The starting design is a 72-residue minibinder with two helices, set against a DUF1232 domain-containing protein from a Deltaproteobacteria bacterium. Its first helix lies along a largely hydrophobic, helical surface of the target, and its second runs back alongside, adding contacts of its own.

Target sequence: MKKDEIGDVAHIDFYRQLRAQLHNWAKTKGKAYEYLEYLLLAPDFFYLLVKLMFDGNVPLKAKARTGVVILYYIFPLDIVPEALLGPVGFADDLVLAVWTIRNLLGSVDREVLLKHWPSEENLFVAMEKILNVADEWLGKGAYQKLKNFFKQKVMGA

Starting binder sequence: DDERRLFLFLRFFFRSAFAVLATYGLAVAAALADGDGDDDDVEEIERDAREIIDRLFERFERFFRRFLRSQQ

This is the structural model for those sequences.
Amino acid sequence: MKKDEIGDVAHIDFYRQLRAQLHNWAKTKGKAYEYLEYLLLAPDFFYLLVKLMFDGNVPLKAKARTGVVILYYIFPLDIVPEALLGPVGFADDLVLAVWTIRNLLGSVDREVLLKHWPSEENLFVAMEKILNVADEWLGKGAYQKLKNFFKQKVMGA
Amino acid sequence: DDERRLFLFLRFFFRSAFAVLATYGLAVAAALADGDGDDDDVEEIERDAREIIDRLFERFERFFRRFLRSQQ
Repeated sequence: MKKDEIGDVAHIDFYRQLRAQLHNWAKTKGKAYEYLEYLLLAPDFFYLLVKLMFDGNVPLKAKARTGVVILYYIFPLDIVPEALLGPVGFADDLVLAVWTIRNLLGSVDREVLLKHWPSEENLFVAMEKILNVADEWLGKGAYQKLKNFFKQKVMGA
Repeated sequence: DDERRLFLFLRFFFRSAFAVLATYGLAVAAALADGDGDDDDVEEIERDAREIIDRLFERFERFFRRFLRSQQ
């Protein structure tokens, strides 16, 4: 069994268990469940990002740009304290993952992304839902502010 | 609180993994900037990054399995 295939099987089973535990946790929180359900996709988006970074069909320049994007995205999200426990703190990781993957779409075919996507939900619908929810949590226009920041730091450099 | 421990671990794991991916991407960027295109250098960078990510997965998996047993 190929190294990547062995890792894929073990990791996808782990991600499925993690999602189930987070889902059960979200059910106990009541009113916040709807937004927390989108946060439960964070393991799926993280899995996708890792698989993409080690996929030979992703150009080296795209991998390089992704590293720069992750670095610059981390700095602004450090404004939200890492000690903030629970789903709000998890949102930064989810937004980072989704934004990074969206940036890769300009460099790779959709089929490469879909090949690694482990969820039954439509990847692109899930991405747009998460970015819209992020605007609600961080205030109106937070998504646009993040886009402008990364545009200036990553693309304009 | 077990829920706090889970979310603290998730943040640590994801943040550590993002840092490794960022370092990997920056190392690739540096290799490309040399204009050399040495495939052996890029392959070594990828191999090192993959090894670190695999170790992170292993640590996270052991912690998560232990956490699940404590919930039984």

Every structure and verdict here is computed, and none comes from a laboratory measurement. Each candidate is built on the current lead, the best design so far, and compared with it.

We begin on the binder's second helix, where Asp54 only grazes the target's Lys3 and His11. Does glutamate in place of Asp54 make a stronger binder?

Prediction: No, it binds about as well. The longer acid just brushes the target's Gly7, so one marginal contact seems to replace another. The starting design remains the lead.

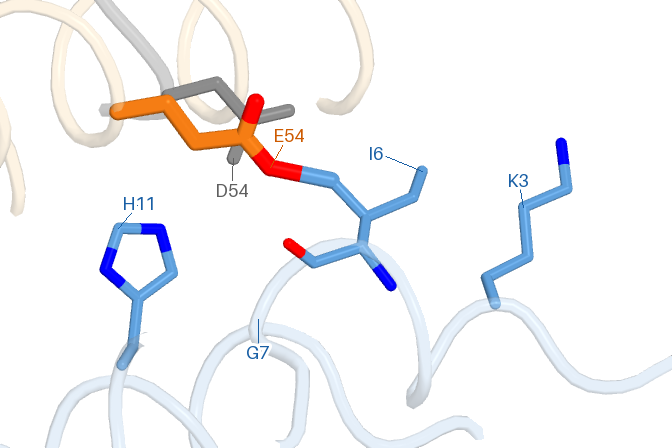
Glutamate in place of binder Asp54 near target Lys3, Gly7 and His11, with the old side chain gray, the new one orange and the target's residues blue. Dashes in these pictures mark polar contacts in a single prediction; the text goes by what most predictions agree on, which may be fewer bonds.

On the first helix, Arg15 forms salt bridges with the target's Asp78, Asp92 and Asp93. How does a candidate with threonine in place of Arg15 compare in affinity?

Prediction: It matches the lead closely and is not adopted. Threonine makes no lasting contact, though binder Arg11 now rests against target Asp93. Salt bridges must pay for the water they displace, which may be why these add so little.

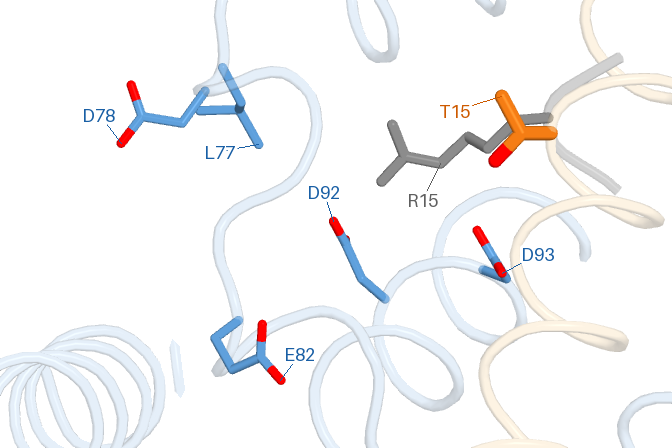
Threonine in place of binder Arg15, with target Asp78, Asp92 and Asp93.

Binder Phe7 rests on the target's Leu22, Trp25 and Gly86, and binder Leu21 on its Leu49, Val50, Met53 and Phe54. Good or bad for binding: histidine in place of Phe7, together with valine in place of Leu21?

Prediction: Bad, so both are dropped. Histidine shifts to the target's Gly89 and Phe90, valine reaches only Met53 and Ile70, and binder Glu3 loses its hydrogen bond to target Trp25. Poorer hydrophobic coverage is a likely cause, but we cannot divide the blame between the swaps.

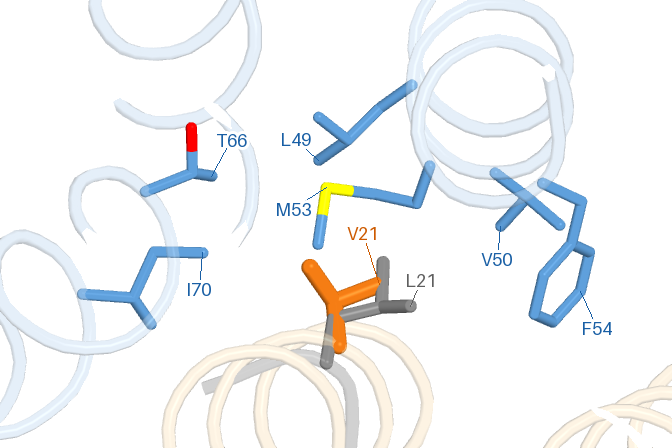
Valine in place of binder Leu21, with target Leu49, Val50, Met53, Phe54 and Ile70.

Phe57, on the second helix, lies against the target's His11, Tyr15 and Val50. Is the candidate with tyrosine in place of Phe57 a stronger binder?

Prediction: Yes, stronger, and it becomes the current lead. The ring leaves Val50 but stays against His11 and Tyr15, and gains a hydrogen bond to Tyr15. A hydroxyl probably suits this spot because the neighboring target rings carry polar groups themselves.

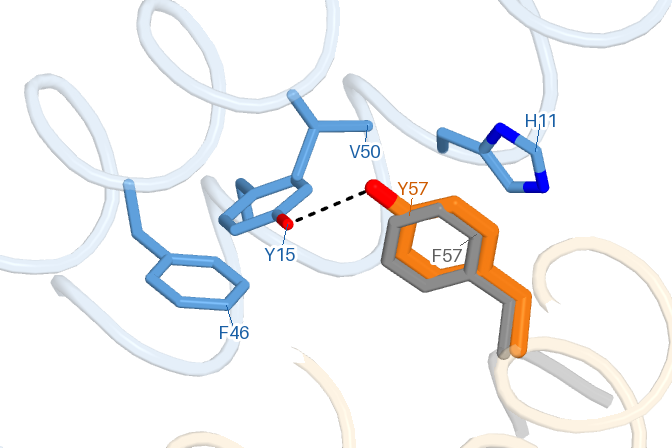
Tyrosine in place of binder Phe57, with target His11, Tyr15 and Val50.

Binder Tyr24, on the first helix, hydrogen-bonds to the backbone of target Met53 and presses against Met53, Phe54 and Lys63. How does tryptophan in place of Tyr24 compare with the lead?

Prediction: It falls far short. Tryptophan still meets Met53 and Phe54, but the hydrogen bond and the Lys63 contact disappear. The larger ring apparently cannot reproduce tyrosine's combination of fit and a well-placed hydroxyl.

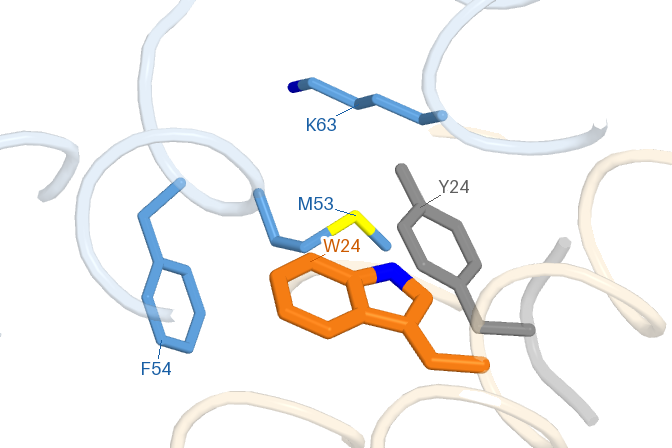
Tryptophan in place of binder Tyr24, with target Met53, Phe54 and Lys63.

In the current lead, Leu6 touches the target's Gln21 and Trp25, while Phe18 sits among its Phe46, Leu49, Ile70, Ile74, Asp93, Leu96 and Ala97. Good or bad for binding: phenylalanine in place of Leu6, with leucine in place of Phe18?

Prediction: Good, and both swaps go forward in the new lead. Phe6 lies against the target's Gln21 and Leu22, while binder Leu18 keeps just Phe46, Ile70 and Ile74. Leucine might fit that pocket with less crowding, or the new ring might supply the gain; the pair cannot tell us which.

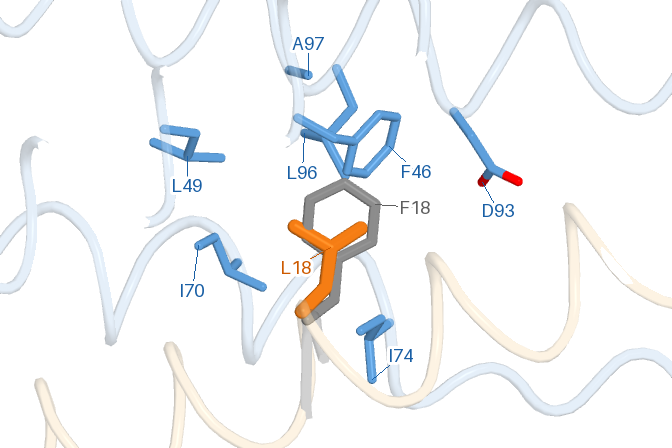
Leucine in place of binder Phe18, with target Phe46, Ile70, Ile74 and their neighbors.

Binder Ala22 nestles against the target's Ile70 and Leu71, and binder Glu46 leans on its Phe54. Do aspartate in place of Ala22 and phenylalanine in place of Glu46 together give a stronger binder?

Prediction: No, a far weaker one. The candidate has no reliable modelled placement on the target, so we cannot read new contacts. Burying a charge against hydrophobic side chains is usually costly, which makes the aspartate a suspect, but neither swap is tested alone.

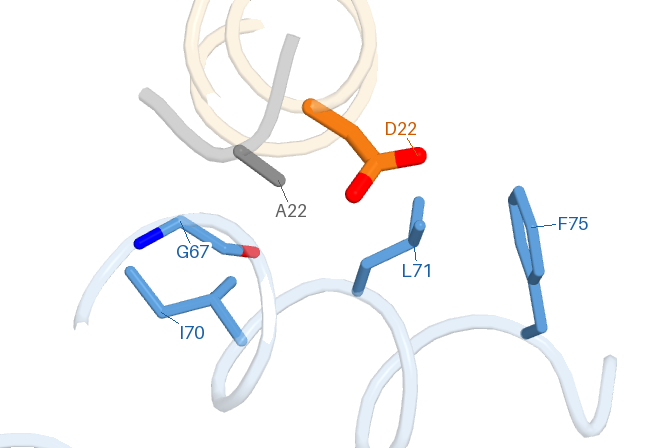
Aspartate in place of binder Ala22, laid onto the earlier design's pose, with target Gly67, Ile70, Leu71 and Phe75.

Return to binder Tyr24, which rests on target Met53 and Phe54 and hydrogen-bonds to the Met53 backbone. How does asparagine in place of Tyr24 compare in affinity?

Prediction: It falls well below the lead, by a large margin. Asparagine hardly reaches either residue and loses the hydrogen bond, and a new salt bridge from binder Glu46 to target Lys63 does not rescue it. Both a larger and a smaller replacement lose that bond, suggesting that tyrosine's reach and geometry matter.

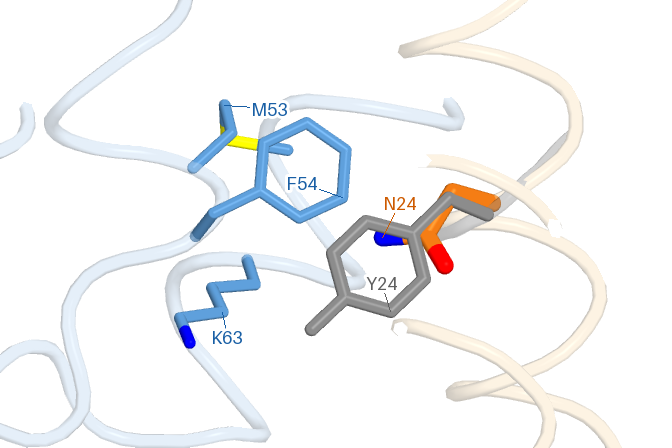
Asparagine in place of binder Tyr24, with target Met53, Phe54 and Lys63.

Leu8, early in the first helix, touches Leu84 in a target loop. Good or bad for binding: asparagine in place of Leu8?

Prediction: Neither, so the lead stays. Asparagine finds no steady partner, and binder Arg11 loses its salt bridge to target Asp92. This hydrophobic contact at the rim seems dispensable.

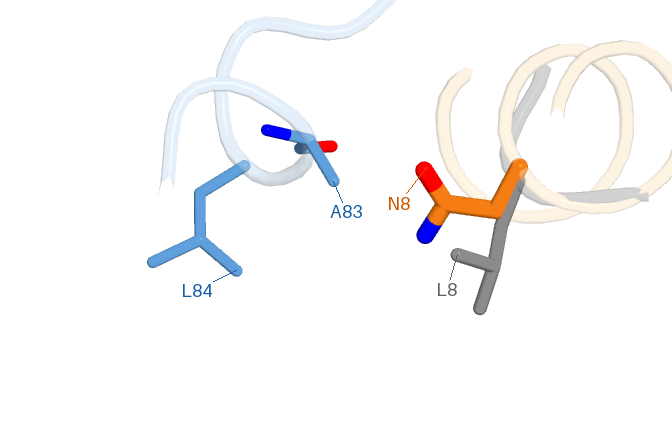
Asparagine in place of binder Leu8, with target Ala83 and Leu84.

Consider again Glu46 on the second helix, lying against target Phe54. Does arginine in place of Glu46 strengthen binding?

Prediction: No, it binds about as well, and we keep glutamate. Arginine holds the Phe54 contact, hydrogen-bonds to that residue's backbone and forms a salt bridge with target Asp4. Binder Arg50 also pairs with target Asp8. These added bonds may be too exposed to water to pay off.

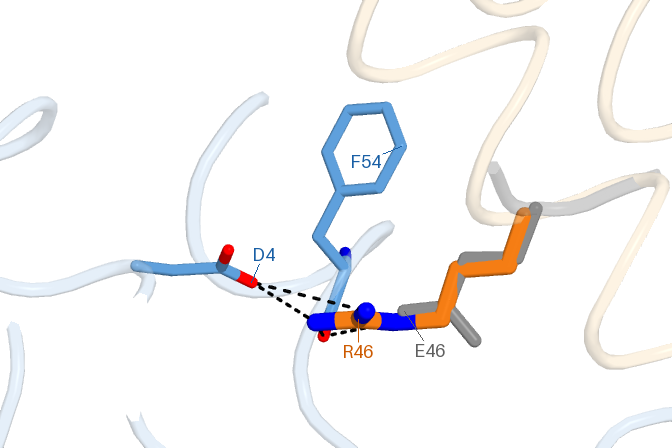
Arginine in place of binder Glu46, with target Asp4 and Phe54.

Leu26, farther along the first helix, rests on target Leu71. How does phenylalanine in place of Leu26 compare with the lead?

Prediction: The two are closely matched, and leucine stays. The ring meets the same Leu71 and finds no further partner, so its extra bulk presumably has little to cover.

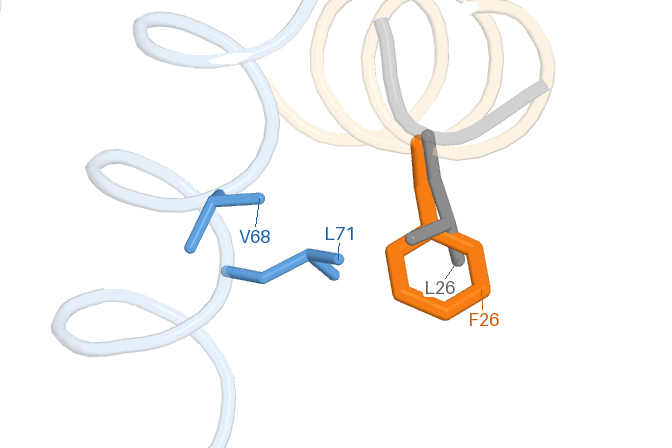
Phenylalanine in place of binder Leu26, with target Val68 and Leu71.

Binder Ala19 only skims target Ile74. Good or bad for binding: glycine in place of Ala19?

Prediction: Neither, and the lead is unchanged. The faint contact vanishes with the methyl group, which apparently contributes little. Glycine tends to loosen helices, but no clear penalty shows here.

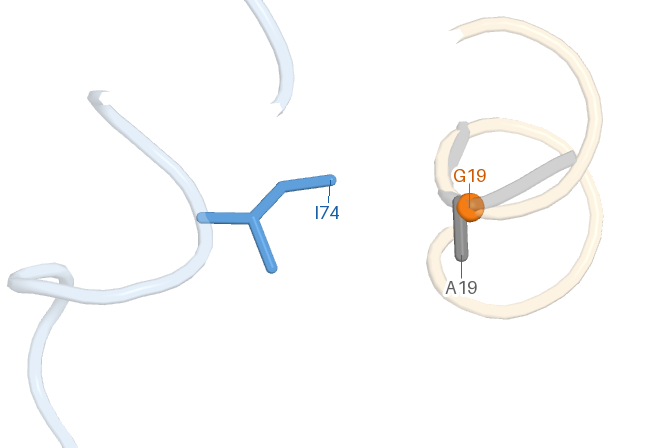
Glycine in place of binder Ala19, with target Ile74.

Binder Arg11 hydrogen-bonds to the backbone of target Gly89, touches Gly89 and Phe90, and forms salt bridges with Asp92 and Asp93. Binder Phe64 covers the target's Phe14, Gln17, Leu18 and Gln21. Do tyrosine in place of Arg11 and lysine in place of Phe64 make a stronger binder?

Prediction: No, it binds about as well, and neither swap is kept. Tyrosine settles on target Leu84, lysine hydrogen-bonds to target Gln17, and binder Leu18 picks up target Leu96. The contacts do not explain why so much can be lost so cheaply, and one swap could be masking the other.

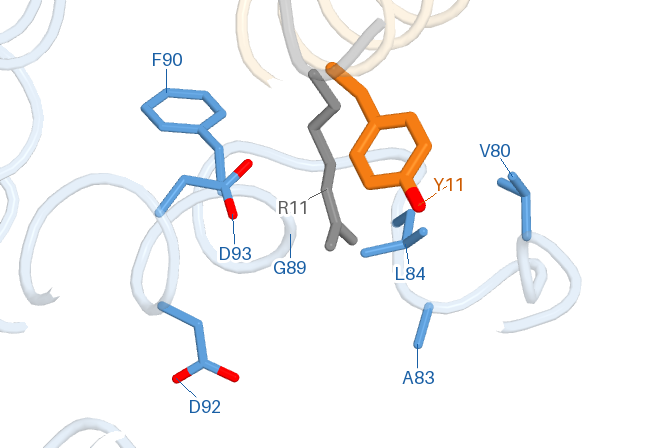
Tyrosine in place of binder Arg11, with target Leu84, Gly89, Phe90, Asp92 and Asp93.

Leu10, on the first helix, tucks among the target's Leu18, Leu22 and Phe90. How does tyrosine in place of Leu10 compare in affinity?

Prediction: It falls far short of the lead. Tyrosine touches the same residues, but binder Phe9, Arg11 and Phe13 lose their packing against target Phe14, Gly89 and Tyr15, respectively. A bulky ring with a polar tip probably fits this hydrophobic pocket poorly and disturbs the surrounding interface.

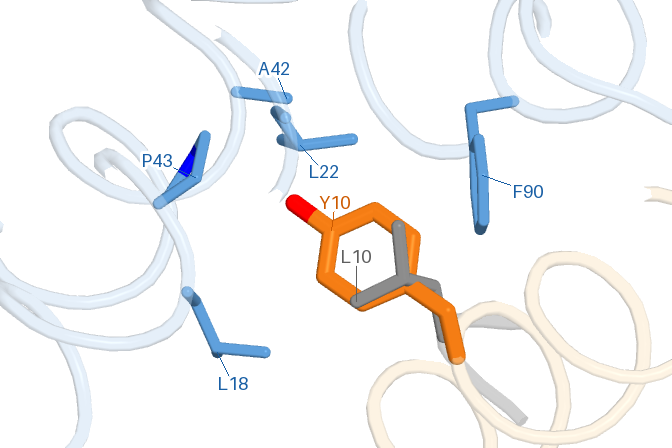
Tyrosine in place of binder Leu10, with target Leu18, Leu22 and Phe90.

Ala49, on the second helix, sits against target Phe54. Good or bad for binding: glycine in place of Ala49?

Prediction: Neither, so alanine stays. Glycine scarcely reaches Phe54, and binder Glu46 slips off it too. Other binder residues, including Tyr24, still cover that ring, which may soften the loss.

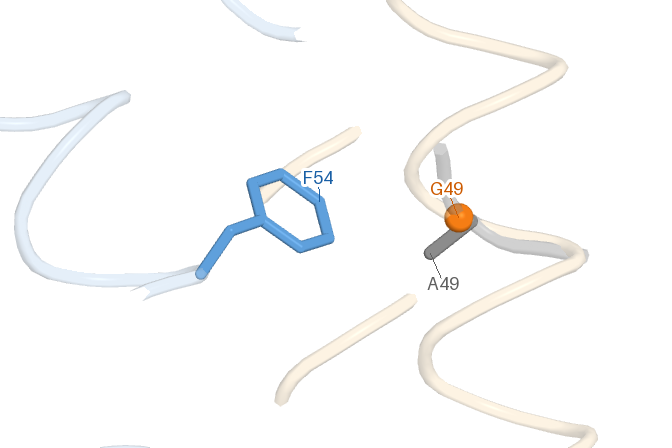
Glycine in place of binder Ala49, with target Phe54.

Come back to binder Leu10, among the target's Leu18, Leu22 and Phe90. Is the candidate with proline in place of Leu10 a stronger binder?

Prediction: No, it is much weaker. Proline retains only target Leu18, while binder Phe9 and Phe13 lose contacts as well. It likely underfills the pocket and, lacking a backbone NH, strains the helix. Together with the tyrosine result, this suggests a site particular about size and shape.

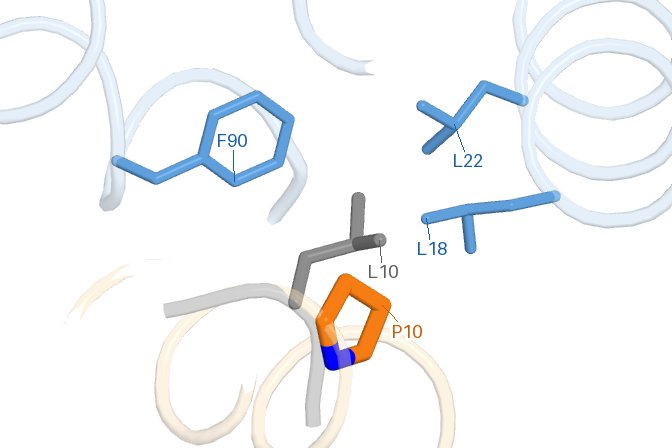
Proline in place of binder Leu10, with target Leu18, Leu22 and Phe90.

Arg50, on the second helix, lies against target Phe54 and hydrogen-bonds to its backbone. How does histidine in place of Arg50 compare with the lead?

Prediction: It is about level and is not carried forward. Histidine keeps the packing but loses the hydrogen bond, which seems to be worth little here.

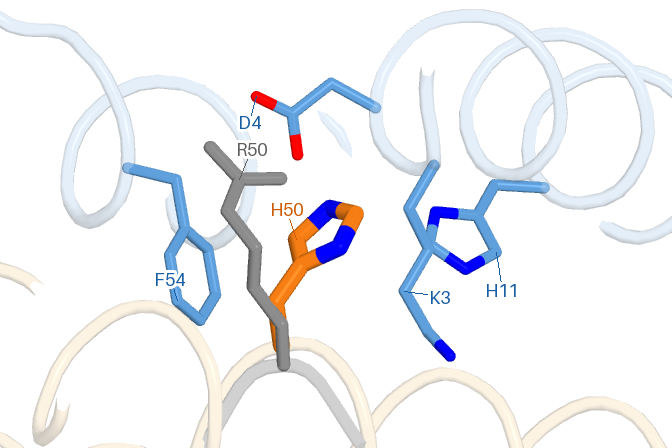
Histidine in place of binder Arg50, with target Lys3, Asp4, His11 and Phe54.

In the current lead, Ala17 on the first helix makes no consistent contact with the target. Good or bad for binding: leucine in place of Ala17?

Prediction: Good, and it becomes the lead. Leucine reaches the target's Phe46 and Val50, and binder Arg15 now lies against target Ile74. The longer side chain probably fills hydrophobic space that alanine leaves empty.

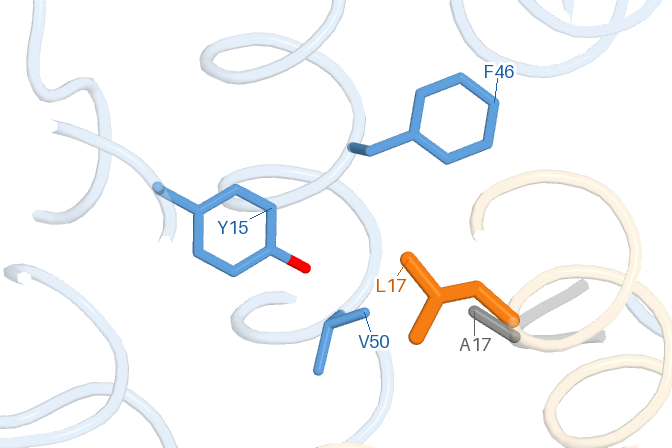
Leucine in place of binder Ala17, with target Tyr15, Phe46 and Val50.

This is the best design overall, carrying Phe6, Leu17, Leu18 and Tyr57. It is predicted to bind far better than the starting design, with a confidently modelled interface.

Final binder sequence: DDERRFFLFLRFFFRSLLAVLATYGLAVAAALADGDGDDDDVEEIERDAREIIDRLYERFERFFRRFLRSQQ

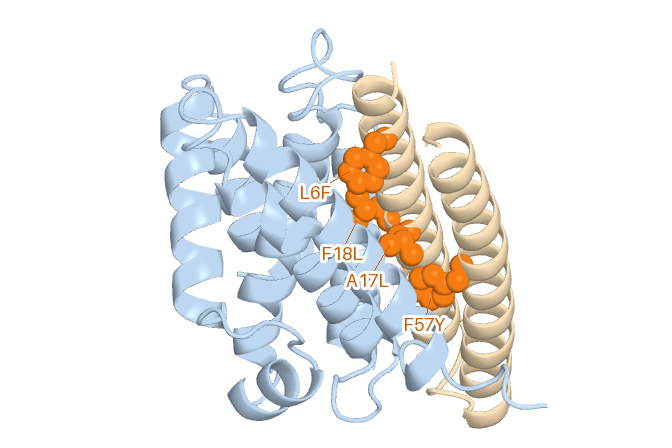
The whole final complex, with the target pale blue, the binder pale orange and the side chains that differ from the start as orange spheres.

So what does this target want? The predictions favor well-fitted hydrophobic side chains along the binder's first helix: leucine at 10 against target Leu18, Leu22 and Phe90, and leucine at 17 against target Phe46 and Val50. They also favor Phe6 with Leu18, and keeping Phe7 with Leu21, though each is judged only as a pair. Tyrosine is preferred at binder positions 24 and 57, where a ring can pack while hydrogen-bonding to the target's Met53 backbone or Tyr15.

Binder positions 8, 15, 19, 26, 46, 49, 50 and 54 tolerate the single swaps tried, and extra salt bridges bring no clear predicted gain. The predictions argue against tyrosine or proline at 10, against tryptophan or asparagine at 24 and, more tentatively, against a charge at 22, where a small nonpolar side chain sits against the target's Ile70 and Leu71.